# Fitting a nanobody to a Toprim domain

The surface we are looking at belongs to a Toprim domain-containing protein from Aneurinibacillus. Our nanobody covers a helix bearing positive charges, the loop after it, a tyrosine on another helix, and the largely hydrophobic end of the chain.

Here is the target: MGKVIIVEGKTDKKRLEKVIAEPVEIICTHGTLSTGKLEDIYHRTGDCDVYIFVDEDASGKKLRSQLKHEFPNAYHLYTRRSYTEIARTPYEYLMKILRDAHIEVNEAVIL

And here is the starting binder: QVQLQESGGGLVQAGGSLRLSCAASGTILSDAIMGWYRQAPGKERELVASIFDDGATIYADSVKGRFTISRDNAKNTVYLQMNSLKPEDTAVYYCAVIVPNPERPGEYYTYWGQGTQVTVSS

The two are predicted to dock like this:
């Protein structure tokens, strides 16, 4: 059973790739979700556990609502409102979020 | 291949300062995570500080407020400014460079320096 994280953009993906320590596919939505994009994401997720991790700004909340409708069984990851964006979230806090969701993290960068 | 050379260690009195440097040679390492680790006799190696490609840092609790990690990407060099040194900071300090595998998320290549001795006398 694989894991997929859906994020907004390449900067978010890059930050998560620095700290994740297991095979995870990270899919960028790159803005507004079209029917074609949703179908592509759906086929790429297959039987994987799906995690939705988007920014806590207006565009991110809208995207999360769309993804929640399309992936009703997805897990939802949130950064703190004070950070707002994944890009501004401290790596220590990103690792906490991932660890709490049972996603393995690269302990070498904190141990 | 990445090769690492530490410098700047030595003997210093408690309360003093040292600045460690680690020059990396080889492939351009702009995406790498760089860090300093230390190992005292009879203890396991522990993280002192790490710095990410975007400048974000992580520090061990024991050194917060006293040590500062920085990097110069143009020189492929990472630094550790150590202030207010204590005898318990005595250890061999190792530079490390951690390179994420872009083709296999979750996999990393870690390169270690040979270490530099820091001795803090009371």

No experiments stand behind these structures or binding outcomes; all are predictions. We number sequentially along each chain. Every swap is in the binder, and each mutant is built on and compared with the reference, our best design so far.

## 1. Positions 58 and 98

We begin with I to D at position 58 and I to L at position 98. I58 rests against target E92 and I110, while I98 grazes target N106, A108 and V109.

In this binder, the swaps sharply reduce predicted binding. No reliable pose emerges. Aspartate may be repelled by target E92, though we cannot separate the two swaps.

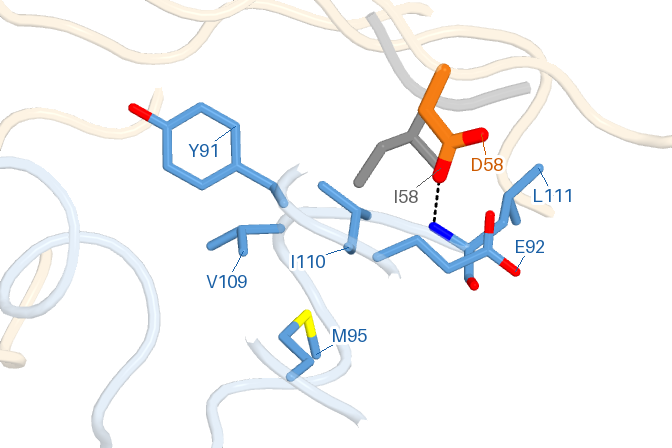
I to D at position 58 near target E92 and I110, with the old side chain gray, the new orange and target residues blue. Here and below, any dashes link polar atoms that lie close in one sampled model; the text follows the consensus of the predictions, so the two can differ.

## 2. Positions 33 and 108

Now take I to V at position 33 and Y to S at position 108. I33 touches target K18 and V109. Y108, in CDR3, lies against target K18, I20, A21 and N106 and hydrogen-bonds to the nearby backbone.

Carrying these, the binder is expected to attach far less firmly. Its placement becomes uncertain, plausibly because serine cannot cover the ring's surface.

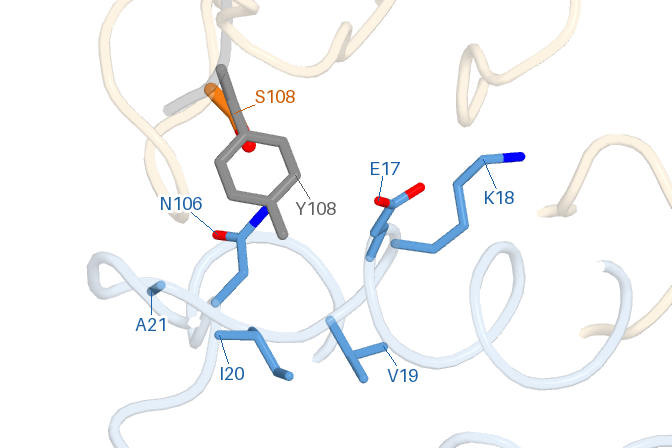
Y to S at position 108, overlaid on the reference pose, beside target K18, A21 and N106.

## 3. Positions 53 and 54

In CDR2, we try D to L at position 53 and D to G at position 54. D53 forms salt bridges with target K14 and K18, and D54 with target R15.

Following these swaps, the complex shows severely impaired predicted binding. It has no dependable pose, suggesting that this basic helix needs acidic partners.

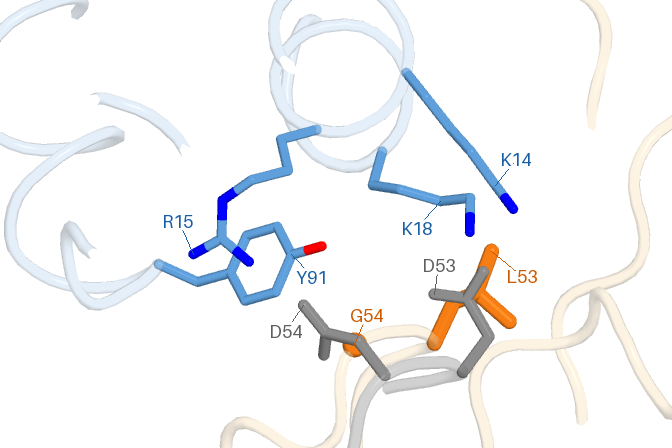
D to L at position 53 and D to G at position 54, on the reference pose, facing target K14, R15 and K18.

## 4. Positions 52 and 53

This mutant has F to L at position 52 and D to H at position 53. F52 nestles against target K18, V19, Y91 and V109, beside D53's salt bridges.

With these, computed binding comes out weaker than for the reference. The binder repositions, with L52 on target Y93 and H53 lacking a steady partner. The ring, the charge or both probably anchor the original pose.

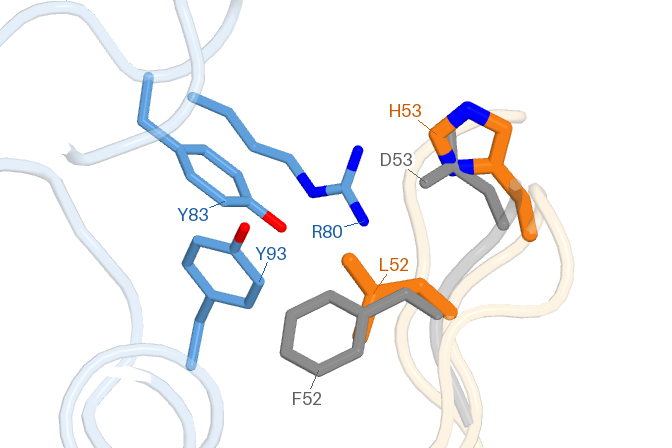
F to L at position 52 and D to H at position 53 near target Y93, with the reference overlaid on the new pose.

## 5. Positions 50 and 59

Consider S to V at position 50 and Y to W at position 59. S50 hydrogen-bonds to the backbone of target V109; Y59 has no lasting target contact.

In this binder, the pair boosts predicted binding, giving us a new reference. V50 only brushes target V109, and W59 has no steady partner. Elsewhere, binder Y37 and D54 gain hydrogen bonds to target V109's backbone and Y91 respectively, while some packing is lost. The benefit may therefore be indirect.

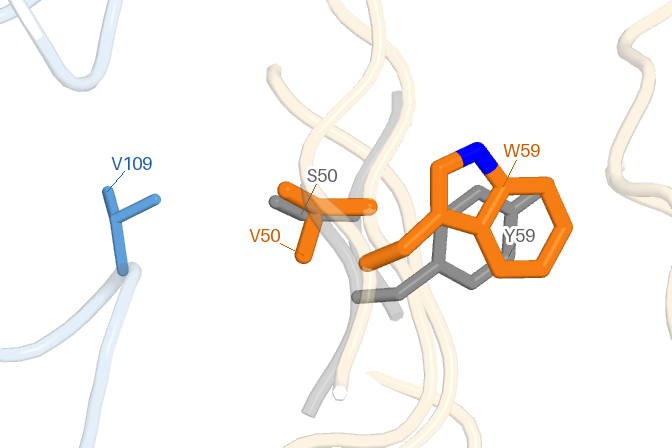
S to V at position 50 and Y to W at position 59, with target V109.

## 6. Positions 31 and 52

Next come D to S at position 31 and F to E at position 52. D31 makes a backbone hydrogen bond to target K18, and F52 touches target K18, V19 and Y91.

Carrying both, the binder is predicted to attach much less firmly. No convincing pose appears. Glutamate likely suits the ring's partly hydrophobic site poorly.

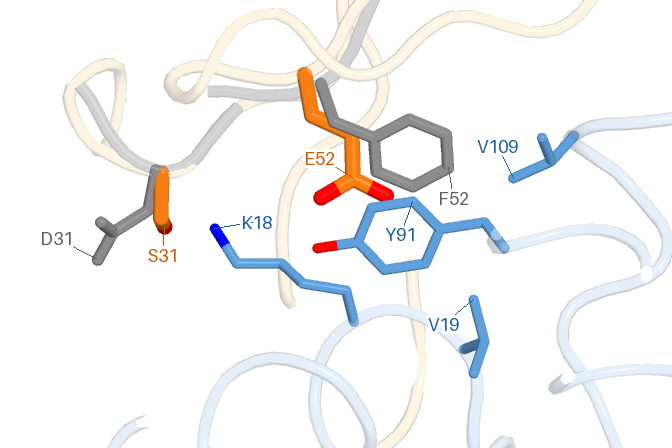
F to E at position 52 and D to S at position 31, on the reference pose, with target K18, V19 and Y91.

## 7. Positions 52 and 108

We pair F to L at position 52 with Y to D at position 108. Both rings lean on target K18 and its neighbors.

Following these swaps, the modelled complex shows greatly impaired binding. In a different pose, L52 meets target Y93, while D108 forms a salt bridge with target R15 but sits near target E92's like charge. The bridge apparently cannot replace the rings.

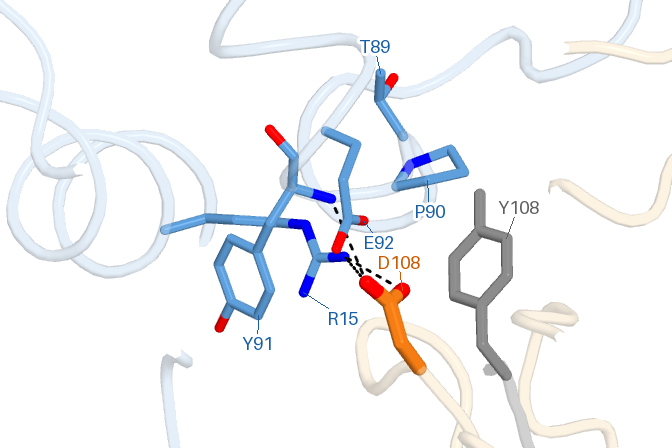
Y to D at position 108 near target R15 and E92, with the reference overlaid on the new pose.

## 8. Positions 50 and 98

Here we have V to L at position 50 and I to P at position 98. V50 skims target V109, and I98 presses on target A108 and V109.

With these, predicted binding comes out far weaker than for the reference. The pose is unresolved. Leucine may crowd the site, or proline may distort the base of CDR3.

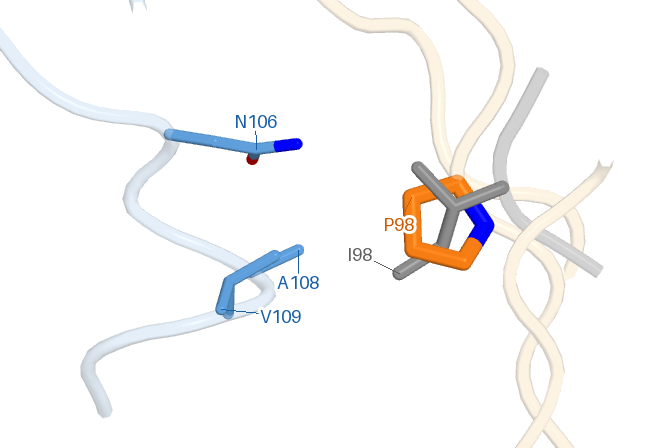
I to P at position 98, beside target N106, A108 and V109.

## 9. Positions 105 and 106

Along CDR3, we make P to A at position 105 and G to A at position 106. Both lightly touch the target loop spanning I20 to P23.

In this binder, the alanines reduce predicted binding. A105 has no stable contact and A106 meets target A21 and E22, but binder Y108 loses packing against target K18 and I20. Perhaps the proline and glycine shape the loop that positions it.

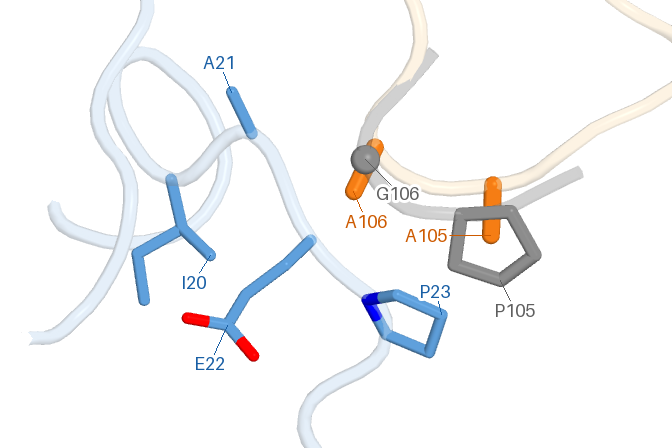
P to A at position 105 and G to A at position 106, along target I20 to P23.

## 10. Positions 58 and 106

Take I to V at position 58 and G to S at position 106. I58 contacts target E92 and I110; G106 grazes target I20 to E22.

Carrying these, the binder is expected to hold far less firmly. V58 touches target E92 and L111, S106 touches target A21 to P23, and binder Y37 loses its hydrogen bond to target V109. Packing is both gained and lost, so the contacts hardly explain so large a drop.

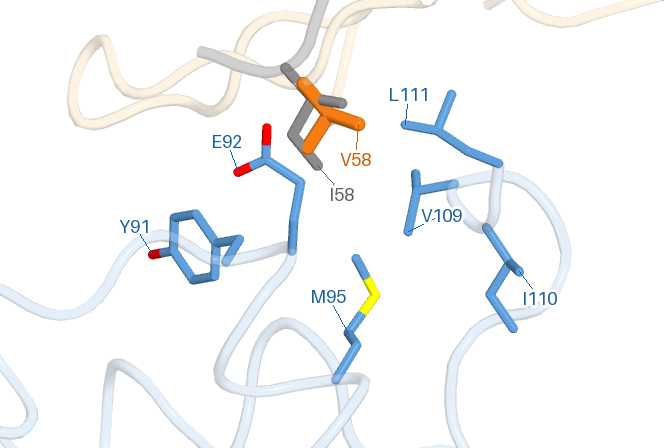
I to V at position 58, with target E92, I110 and L111.

## 11. Positions 54 and 58

Now we combine D to A at position 54 with I to S at position 58. D54 bonds with target R15 and Y91, while I58 sits on target E92 and I110.

Following these swaps, predicted binding is badly impaired. No trustworthy pose remains, probably because the small replacements give up both charge pairing and hydrophobic cover.

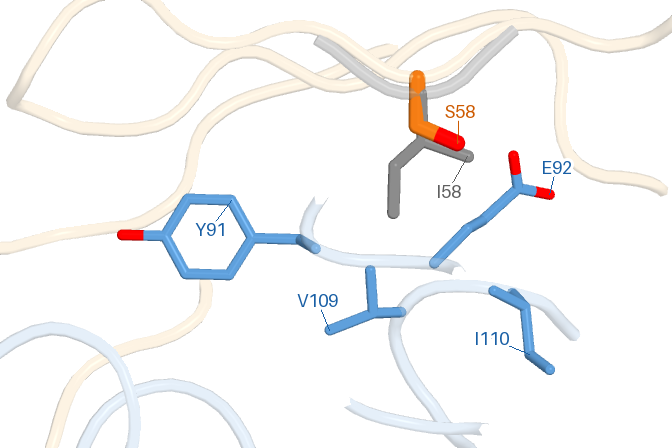
I to S at position 58, on the reference pose, near target E92 and I110.

## 12. Positions 105 and 108

This mutant carries P to R at position 105 and Y to Q at position 108. P105 brushes target E22 and P23; Y108 hydrogen-bonds to the target backbone at E17, K18 and I20.

With these, modelled binding comes out weaker than for the reference. Q108 hydrogen-bonds to target N106 and K18's backbone, while R105 approaches target K13. Charge repulsion or the missing ring could be responsible.

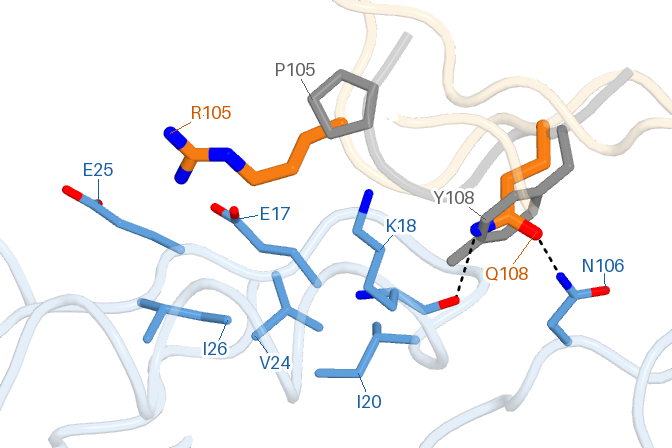
Y to Q at position 108 and P to R at position 105, with target K18, I20 and N106.

## 13. Positions 50 and 58

We turn to V to Y at position 50 and I to M at position 58. V50 just reaches target V109, and I58 meets target E92 and I110.

In this binder, the swaps lower predicted binding. The pose changes, with Y50 hydrogen-bonding to target E92 and M58 against target M95 and K96. Tyrosine may be too bulky for the original fit.

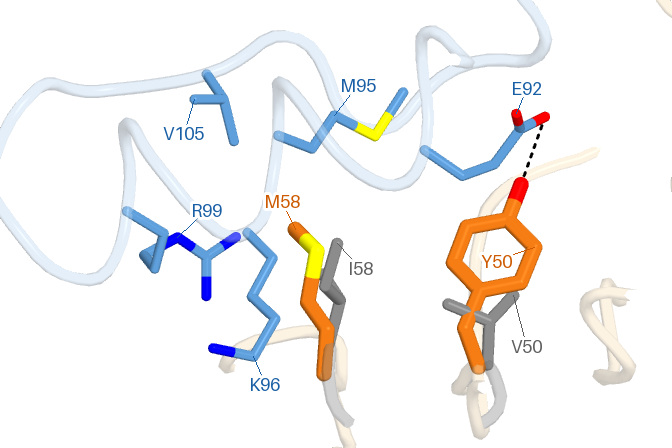
V to Y at position 50 and I to M at position 58 near target E92, M95 and K96, with the reference overlaid on the new pose.

## 14. Positions 58 and 98

Consider I to V at position 58 and I to F at position 98. Between them, these isoleucines cover target E92 and A108 to I110.

Carrying both swaps, the binder is predicted to attach much less firmly. It finds no clear pose. Mutant 10 keeps one with V58, so crowding by F98 may add to the damage.

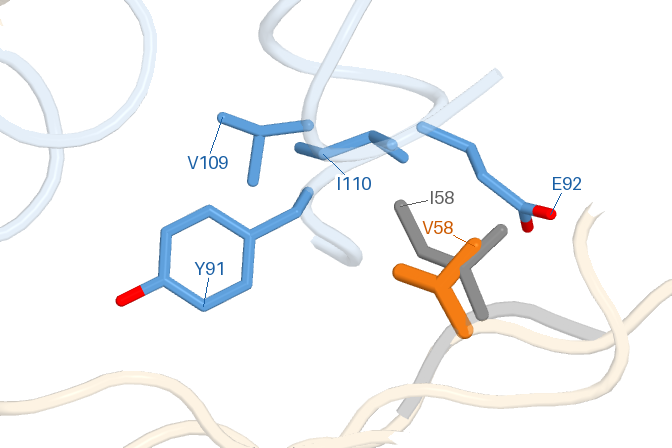
I to V at position 58, among target Y91, E92, V109 and I110.

## 15. Positions 31 and 99

Next are D to E at position 31 and V to Q at position 99. D31 has its backbone hydrogen bond to target K18; V99 has no regular target partner.

Following these swaps, the complex shows improved predicted binding, and this mutant becomes the reference. Neither new residue holds a steady target contact, so the contacts leave the gain unexplained.

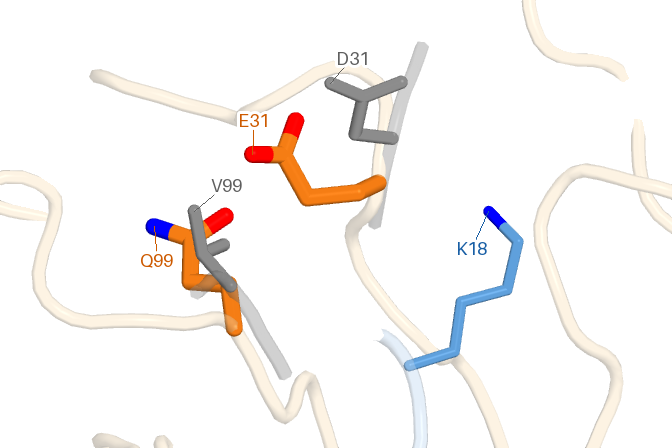
D to E at position 31 and V to Q at position 99, with target K18.

## 16. Positions 56 and 108

Here come A to G at position 56 and Y to F at position 108. A56 rests on target Y91. Y108 hydrogen-bonds to the target backbone and touches target I20, A21 and N106.

With these, computed binding comes out stronger than for the reference, and we carry both forward. G56 only grazes target Y91, F108 lies against target K18, A21 and N106, and binder V50 settles onto target V109. The backbone hydrogen bonds from position 108 disappear, suggesting that its ring matters more, though either swap could supply the gain.

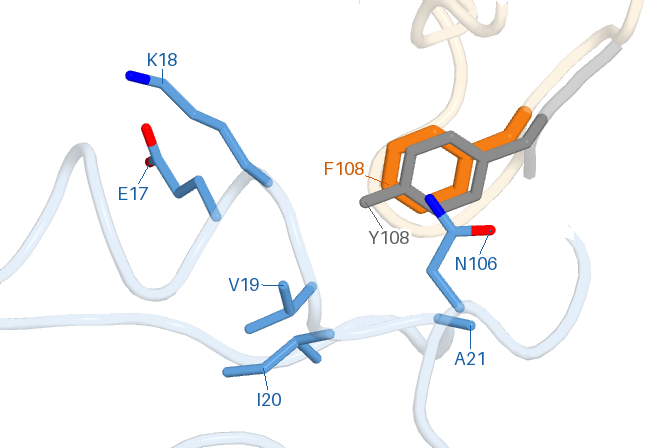
Y to F at position 108, beside target K18, A21 and N106.

## 17. Positions 31 and 50

We try E to D at position 31 and V to F at position 50. E31 skims target K18, and V50 sits against target V109.

In this binder, the pair greatly reduces predicted binding. The pose shifts, leaving F50 on target E92 and D31 without a steady partner. Earlier references tolerate D31, so phenylalanine's bulk is the likelier cause.

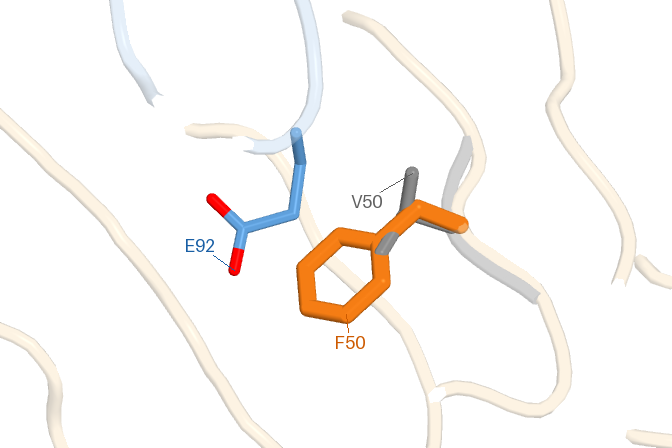
V to F at position 50 near target E92, with the reference overlaid on the new pose.

## What this target wants

Our best design is mutant 16, which also inherits the swaps of mutants 5 and 15. It has a confidently modelled interface and is predicted to bind far better than the start.

Here is its sequence: QVQLQESGGGLVQAGGSLRLSCAASGTILSEAIMGWYRQAPGKERELVAVIFDDGGTIWADSVKGRFTISRDNAKNTVYLQMNSLKPEDTAVYYCAVIQPNPERPGEFYTYWGQGTQVTVSS

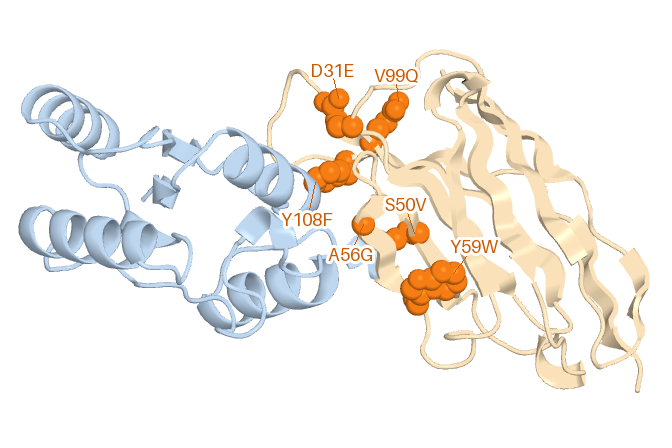
The whole final complex, with the target pale blue, the binder pale orange and side chains that differ from the start as orange spheres.

Because swaps come in pairs, single-position preferences remain inferences. The predictions favor aromatic rings at binder positions 52 and 108 around target K18, and acids at 53 and 54 facing target K18 and R15. They favor binder I58 against target Y91 and E92, and compact V50 and I98 against target V109. Binder Y37, never swapped, hydrogen-bonds to the target backbone at A108 and V109.

They disfavor side chains larger than valine at binder position 50, polar replacements for the rings, and loss of the acids, either isoleucine, or the proline and glycine pair at 105 and 106.